# A nanobody on the strand and helix of a ferredoxin-type domain

The surface covered by this nanobody consisted of an exposed strand and a neighbouring helix, with small and branched hydrophobic side chains in the middle and several acidic ones around them. It belonged to a 2Fe-2S ferredoxin-type domain-containing protein from Acidobacteriota. Every structure and outcome described here was computed, and none was measured.

The target sequence: MSRVKVHFLAEDLLVEAPIGTPLADIATAAGADLTFGCRSGSCGTCRVRLAGEPGACSPPTAEERDYLAGLQAPPEERLACQVRVLGDLTVDALGV

The starting nanobody: DVQLVESGGGLVQPGGSLRLSCAASGRTLDDDTSGWFRQAPGKEREFIGAIHDMFFVLYYAVSEKGRFTISRDNSKNTLYLQMNSLRPEDTAVYYCAASDSNKHRIRKPKGAYWGQGTLVTVSS

The predicted pose of the binder on its target:
């Protein structure tokens, strides 16, 4: 019942997972082409563009906020390693 | 050391439904990623969908658009594929596959175990 659907655009995959599952874990399980250099939110290799309803993603972590602010990233961009999925999302990987 | 046996294929009319089964022996499926592929004559084998047991994650190729549903009954060590609204282009040999490790992606299988396949023919 409490499951979310994540659509990986580049891979053309739809993944269902329990609500609150880390996006990095969903991507790894599905074999999505995301790169995770540090998983701490400091290296930017997992930068993605996300689309979904408000509240579909966990709030940015402090390290993520600092990193993305330094790049003046648009609000729809997140570091996938710092995201828990709380609602349905579409994911567009920006690569490294 | 793992054997996968598909069953449930056959001839069905367009718009019909089939449920395929994949019975596993030698290893439990609940430790592995397991899923379904198909290969139509003259085409490359294509991914349908899979279950990743570690996170209980279900994933599908988006092109199926909800017509196909994958499930697993761990008490029977059996993977299922429910196919609805079948079309002639769904005609193919359907294979189940399981990875021997949670690290291996079943969508691009390396080291996967495969069944022998079950033929599904959709024809009016």
């Amino acid at each position: 019942m409490s499951r979310v659907k994540v659509h990986f655009l580049a891979e053309d995959l739809l993944v269902e997972a329990p609500i609150g599952t880390p996006l990095a874990d969903i991507a790894t399980a599905a074999g999505a082409d995301l790169t995770f250099g540090c998983r701490s939110g400091s290296c930017g290799t997992c930068r993605v563009r996300l689309a979904g309803e408000p509240g579909a993603c966990s709030p940015p972590t402090a390290e993520e906020r600092d990193y993305l602010a330094g790049l003046q990233a648009p609000p729809e961009e997140r570091l996938a390693c710092q995201v828990r999925v709380l609602g349905d999302l579409t994911v567009d990987a920006l690569g490294v | 050391d793992v054997q996968l046996v598909e069953s449930g294929g056959g001839l069905v009319q367009p718009g019909g439904s089939l449920r395929l089964s994949c019975a596993a022996s030698g290893r439990t499926l609940d430790d592995d990623t397991s899923g379904w592929f198909r290969q139509a004559p003259g085409k490359e084998r294509e991914f349908i969908g899979a279950i990743h047991d570690m996170f209980f994650v279900l994933y599908y190729a988006v092109s199926e658009k909800g017509r196909f549903t994958i499930s697993r009954d761990n008490s029977k060590n059996t993977l299922y594929l429910q196919m609805n609204s079948l079309r002639p282009e769904d005609t193919a040999v359907y294979y189940c596959a399981a990875s021997d490790s949670n690290k291996h992606r079943i969508r691009k299988p390396k080291g996967a175990y495969w069944g022998q396949g079950t033929l599904v023919t959709v024809s009016s």

Residues are numbered sequentially along each chain, not by an antibody scheme.

At the start, binder L58 in CDR2 and Y60 and V62 in the adjoining framework paired their backbones with target E16, L14 and D12. Binder Y59 lay between strand and helix, against target V15, A29 and A30. From CDR3, R105 reached target G31 just beyond the helix, while R107 rested on target E11 and L13.

## The strand and the end of the helix

Trial 1 combined V57A with R105D and ranked far better than the start. Binder V57 had only grazed the target strand, whereas A57 settled against target A17. D105 lay against target G31, giving up the arginine's hydrogen bond.

Elsewhere, binder F55 gained contact with target T21, Y59 bonded to the backbone of target I26, and I106 paired its backbone with target A29, although V62 left target H7. Smaller side chains may have let both loops seat more closely, but neither edit was tested alone. Both were carried forward in what became the current lead.

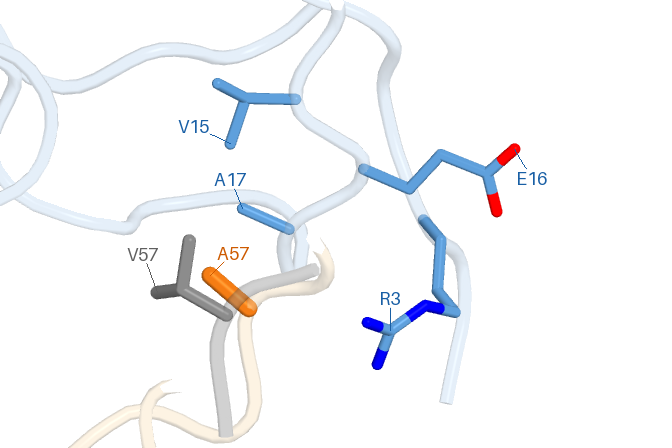
V57A beside target R3, V15, E16 and A17, with the old side chain gray, the new one orange and target residues blue. Dashes in these pictures mark polar contacts in a single prediction; the text goes by what most predictions agree on, which may be fewer bonds.

Trial 2 made Y59L, H104F and D105F, and predicted affinity decreased sharply. Binder Y59 had covered target V15, A29 and A30, with H104 skimming the helix and D105 touching target G31. The variant could not be placed reliably, so its contacts were unknown. Leucine may have been a poor substitute for the broad, flat ring.

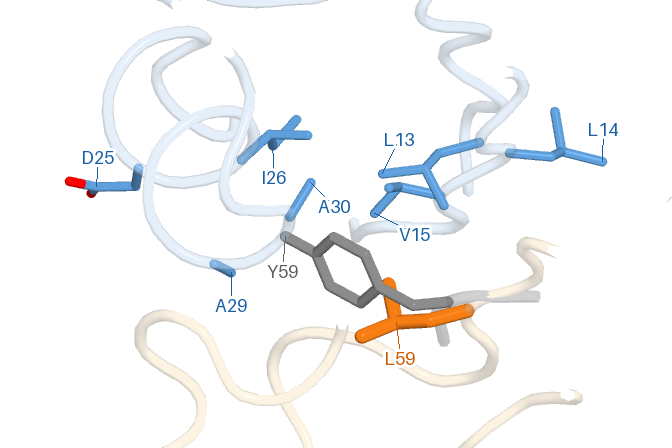
Y59L among target V15, I26, A29 and A30.

With L58D and R107K, trial 3 ranked lower than the current lead. Binder D58 gained a salt bridge to target R3 but brought its negative charge close to target E16. K107 kept the arginine's contacts with target L13 and A30 while losing those with E11, and binder V62 came away from target L14. Repulsion, the loss of arginine's forked bonding group, or both may have outweighed the salt bridge.

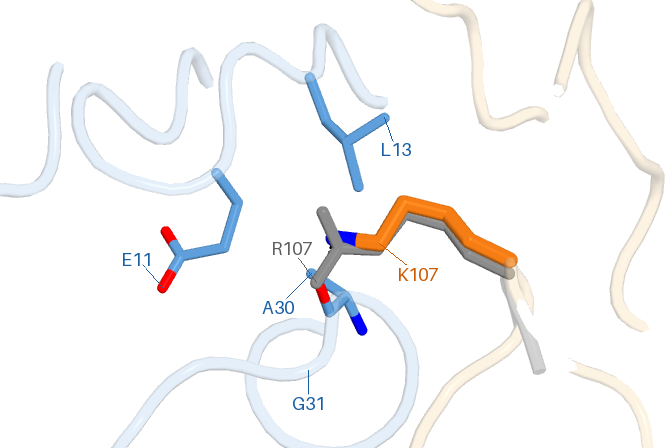
R107K near target E11, L13, A30 and G31.

Trial 4, L58S with Y59F, left the ranking about the same, and the edits were not kept. Binder S58 preserved the backbone pairing with target E16. F59 lost the hydrogen bond to target I26 but nestled against that residue, along with V15, A29 and A30. This suggested that the ring mattered more than its hydroxyl.

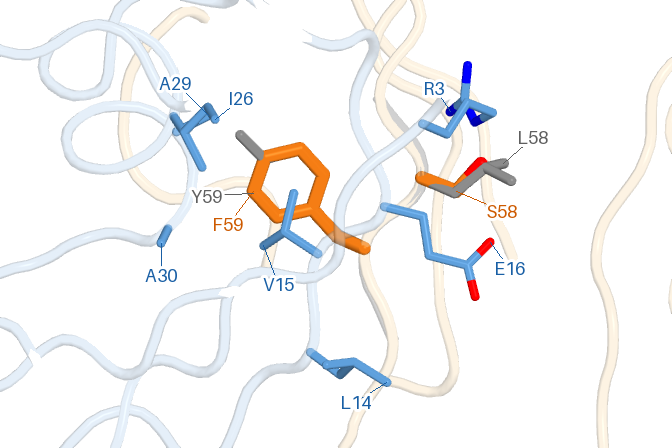
Y59F and L58S with target V15, E16, I26, A29 and A30.

In trial 5, F55Y, Y59H and H104D were predicted to weaken binding greatly. Binder F55 had rested on target T21 and D25, and H104 had brushed T28 and A29, but no dependable arrangement emerged for their replacements. Histidine kept a ring at binder position 59, though perhaps one too small and polar for the hydrophobic patch.

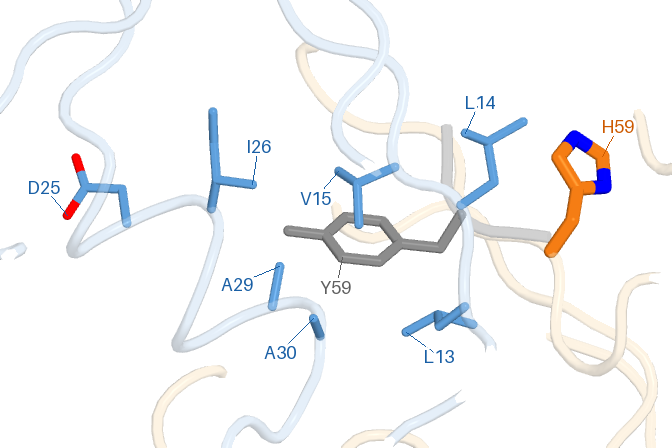
Y59H facing target V15, I26, A29 and A30.

## The strand edge and the CDR3 contacts

Trial 6 paired L58F with R107Y and ranked far worse. The prediction did not settle on a binding mode. In the current lead, R107 donated hydrogen bonds to the backbones of both target E11 and A30, a link that tyrosine would be unlikely to reproduce.

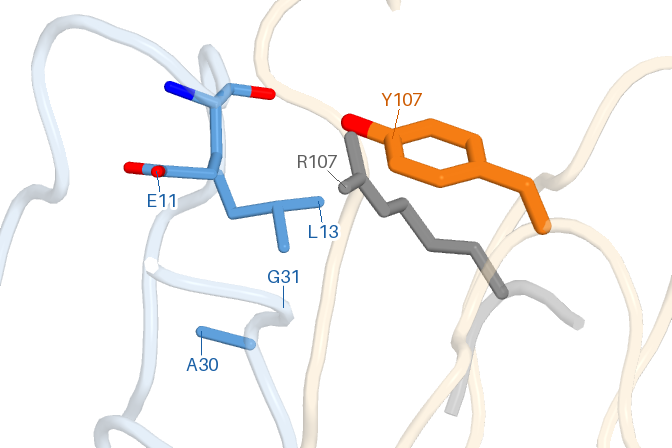
R107Y, laid onto the earlier design's pose, with target E11, L13, A30 and G31.

L58Y and I106W followed in trial 7 and were predicted to impair binding severely. Binder L58 and I106 had made backbone bonds to target E16 and A29, respectively, and the variant had no trustworthy placement. Added bulk might have disturbed those pairings, which require a close approach.

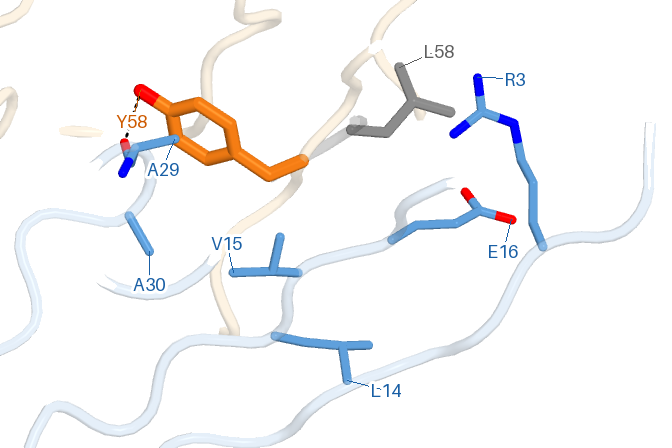
L58Y alongside target R3, L14, V15 and E16.

Trial 8 introduced A57Q, L58H and D105L, and ranked much lower. The original residues had met target A17, E16 and G31, but where the new ones sat was uncertain. If the binder needed a small residue at position 57, glutamine may have crowded the strand, although the other edits could also have been responsible.

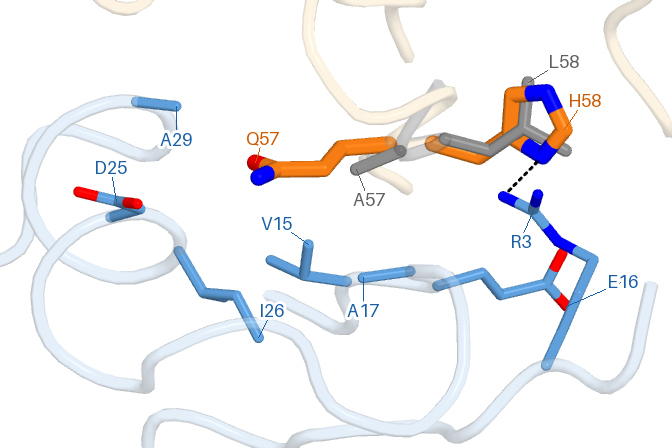
A57Q and L58H near target R3, V15, E16 and A17.

For F55W, Y59M and R107D in trial 9, predicted affinity fell steeply. No credible complex remained to inspect. Methionine removed the binder's ring from the patch around target V15, and aspartate put an acid where arginine had bonded to backbone oxygens at target E11 and A30. Either could have been costly, as could the larger ring near target D25.

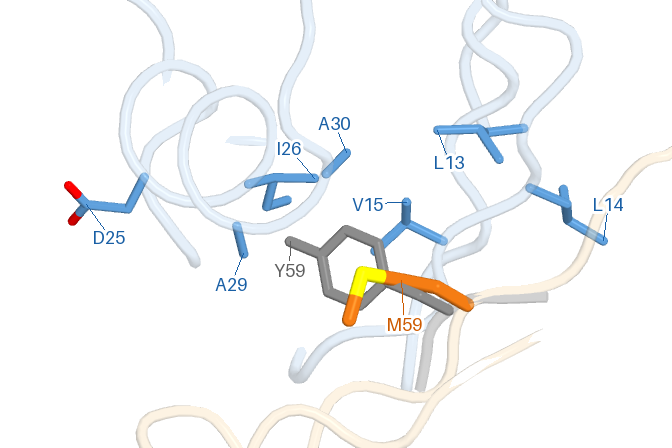
Y59M amid target V15, I26, A29 and A30.

Trial 10 brought Y59L together with I106R, and the design ranked far worse. Binder Y59 and I106 had both leaned on target A29, so the edits changed two neighbours of the same helix residue. That shared hydrophobic contact may have suffered, but the modelled arrangement was too uncertain to show it.

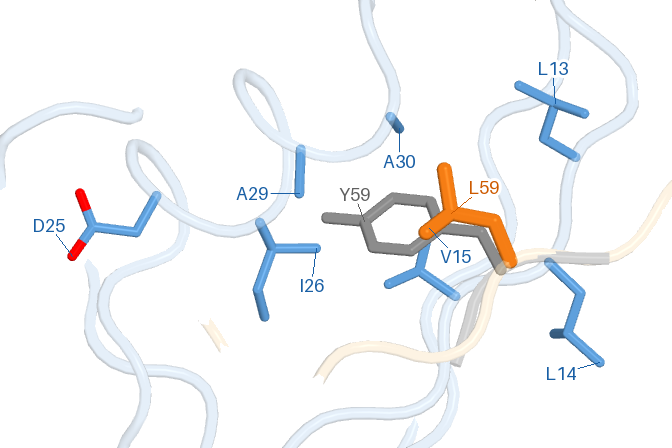
Y59L with target V15 and helix residues I26, A29 and A30.

## CDR2 beside target R3 and E16

Trial 11, F55G with L58W, was predicted to weaken binding. Glycine gave up the contacts of binder F55 with target T21 and D25. W58 kept the backbone bond to target E16 and added contact with R3. A large ring could therefore fit at position 58, and the cost may have come from emptying position 55.

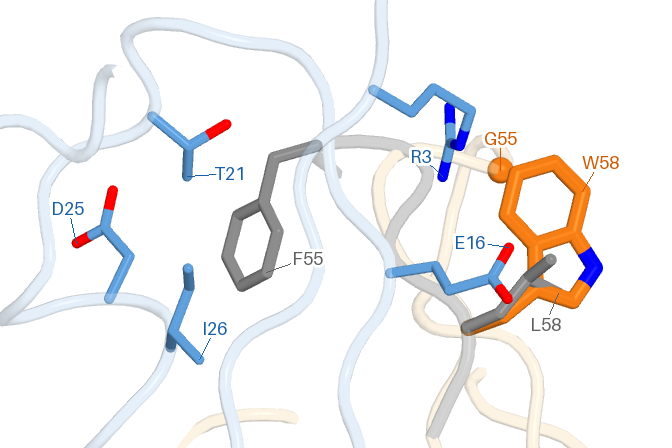
L58W and F55G with target R3, E16, T21 and D25.

After F56L, L58E and D105Q in trial 12, the design ranked far lower. The edited positions retained their contacts with target R3, E16 and G31, but binder E58 now sat near the like charge of target E16. Binder I106 also stopped resting on target A29, and R107 lost its bond to target E11. As in trial 3, an acid at position 58 was a plausible but unisolated cause.

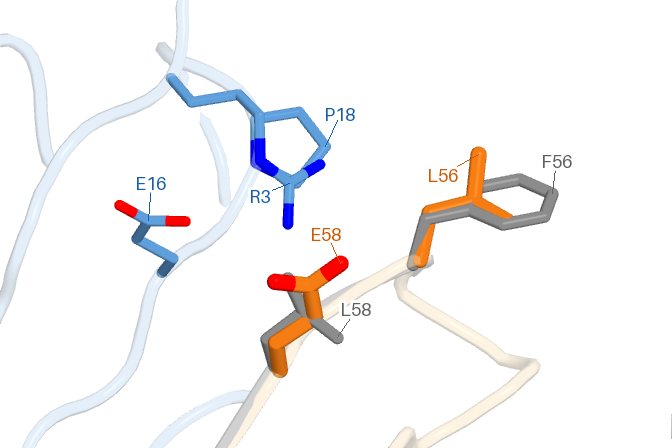
L58E and F56L beside target R3, E16 and P18.

Trial 13 made L58I and H104G, and predicted affinity increased. Binder I58 paired with target E16 just as leucine had, and G104, like histidine, only skirted target T28 and A29. The contacts did not explain the gain, though isoleucine's general preference for strands may have helped. Both edits entered the current lead.

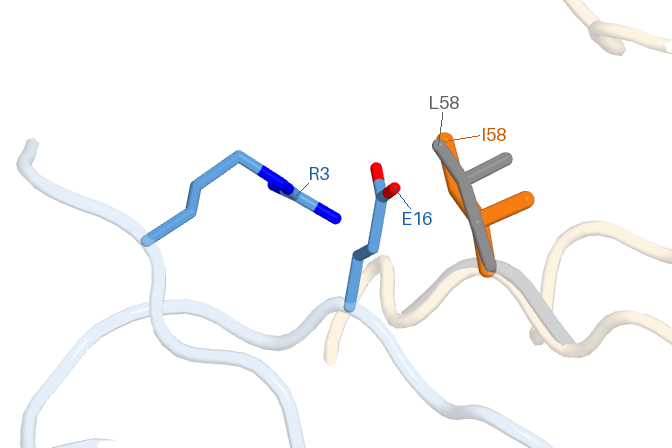
L58I next to target R3 and E16.

## The patch between strand and helix

A57D and Y59N, in trial 14, ranked far worse than this updated lead. Binder A57 had touched target A17, and Y59 had covered V15, I26, A29 and A30. The variant found no convincing position, conceivably because polar side chains are costly to bury against such a nonpolar surface.

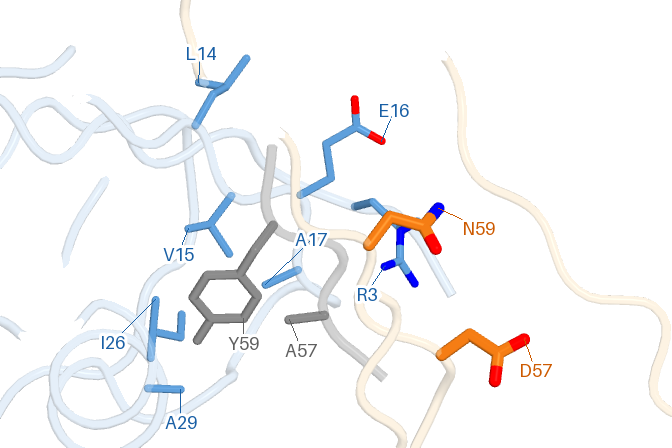
Y59N and A57D, overlaid on the earlier design's pose, with target V15, A17, I26 and A29.

Trial 15 combined A57G, Y59H and R107Q, which were predicted to impair binding greatly. The edits removed the methyl group beside target A17, made the central ring more polar and took away the positive charge near target E11. New contacts could not be assigned, and any of the three changes might have contributed.

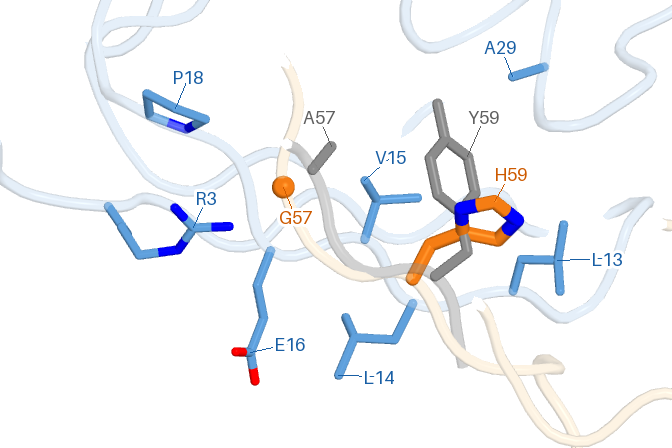
Y59H and A57G, placed on the earlier design's pose, with target V15, E16, P18 and A29.

In trial 16, D105Y with R107I ranked much lower. The binder's placement was again unresolved. An isoleucine side chain could not supply the hydrogen bonds of R107 to target E11 and A30, and tyrosine may have been too bulky where D105 had met target G31.

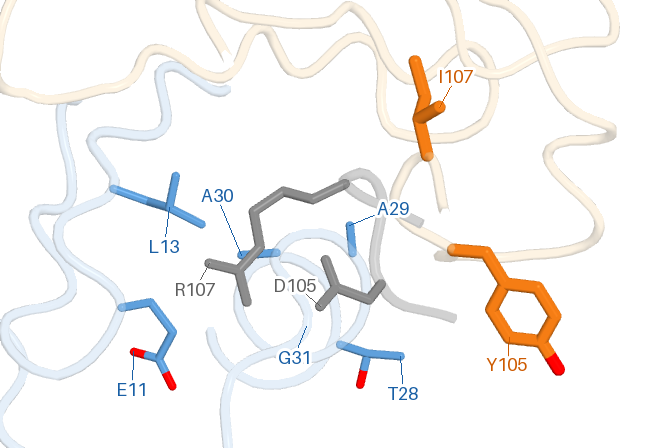
D105Y and R107I near target E11, L13, A30 and G31.

## The rim around target P18 and D25

Trial 17 introduced F55L, F56E and S101E, and was predicted to improve binding. Binder F55 had touched target T21, D25 and I26, whereas leucine touched only D25. E56 kept the backbone hydrogen bond to target R3 and added contact with P18, while binder position 101 made no lasting contact before or after. The P18 contact or an acid near R3 may have helped, but the credit could not be divided. All three edits joined the current lead.

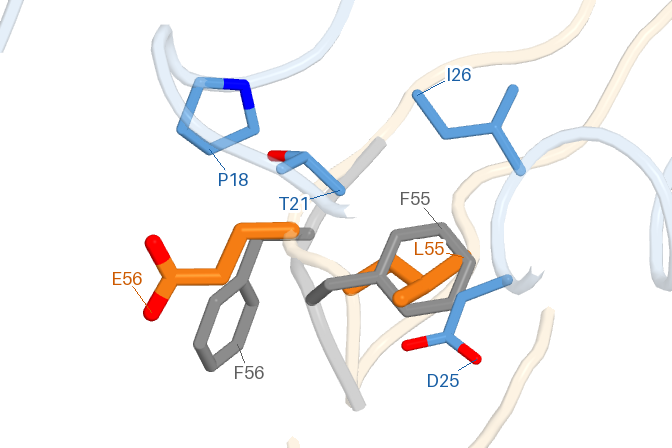
F55L and F56E with target P18, T21, D25 and I26.

With E56D, I106V and K108R, trial 18 ranked about level with the current lead, which was retained. Binder D56 added a salt bridge to target R3, V106 preserved the contacts with target A29, and position 108 still had no stable contact. Once again, a new salt bridge did not bring a higher rank.

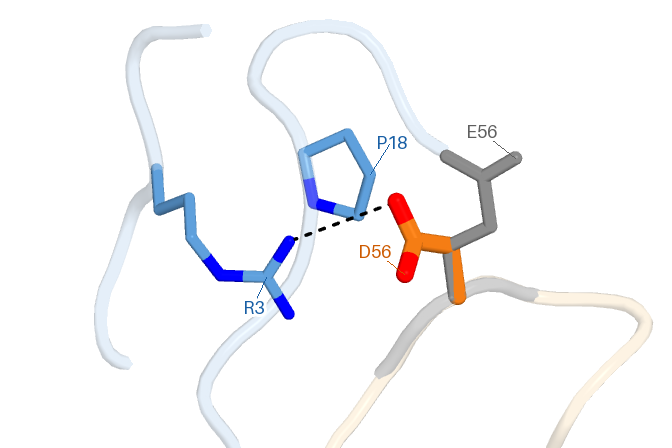
E56D beside target R3 and P18.

Trial 19 paired L55K with I106L, and predicted affinity decreased greatly. Binder L55 had rested on target D25 and I106 on target A29, but the variant gave no reliable complex. Any attraction between lysine and D25 was evidently insufficient. Position 106 may have preferred branching close to the backbone, which isoleucine and valine share and leucine lacks.

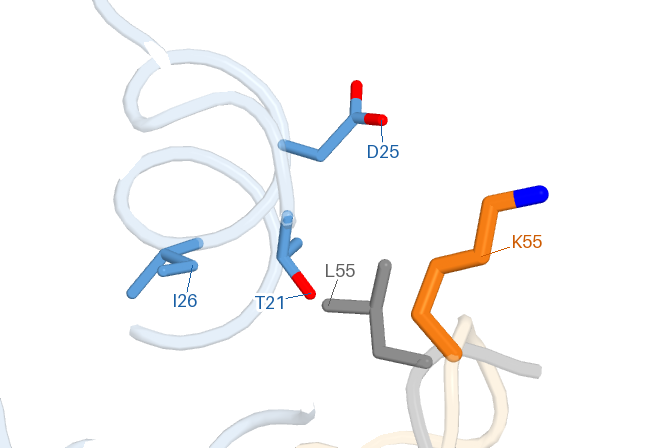
L55K near target T21, D25 and I26.

## The whole interface

The best design overall came from trial 17 and carried F55L, F56E, V57A, L58I, S101E, H104G and R105D. It ranked far better than the start, and its interface was predicted with confidence.

Its sequence: DVQLVESGGGLVQPGGSLRLSCAASGRTLDDDTSGWFRQAPGKEREFIGAIHDMLEAIYYAVSEKGRFTISRDNSKNTLYLQMNSLRPEDTAVYYCAASDENKGDIRKPKGAYWGQGTLVTVSS

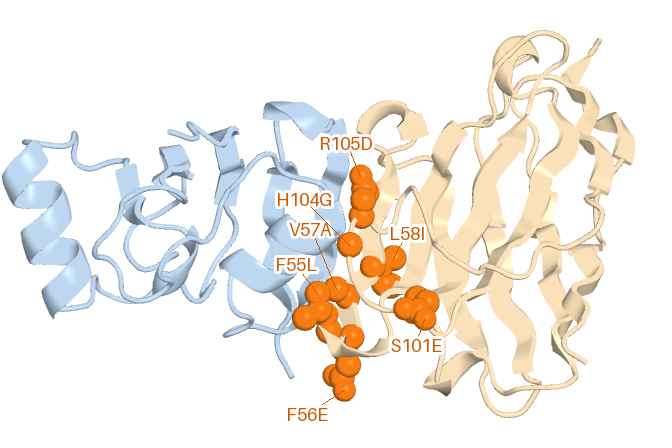
The final complex, with the target pale blue, the binder pale orange and side chains that differ from the start as orange spheres.

What did this target want from a binder? The predictions favored backbone pairing from binder positions 58, 60 and 62 to the target strand, and from position 106 to target A29. Between strand and helix, they favored tyrosine or phenylalanine at binder position 59, with arginine at 107 reaching target E11, L13 and A30.

Around that core, the favored binder had alanine at 57, isoleucine at 58, isoleucine or valine at 106, and aspartate at 105. Leucine at 55 and an acid at 56 suited the rim. Because the edits always came in groups, each of these preferences remained an inference.

The predictions argued against an acid at binder position 58 beside target E16, aliphatic or small polar residues at 59, larger side chains at 57, 105 or 106, and every replacement tried for R107. Overall, they favored a close fit and intact backbone hydrogen bonds over additional salt bridges.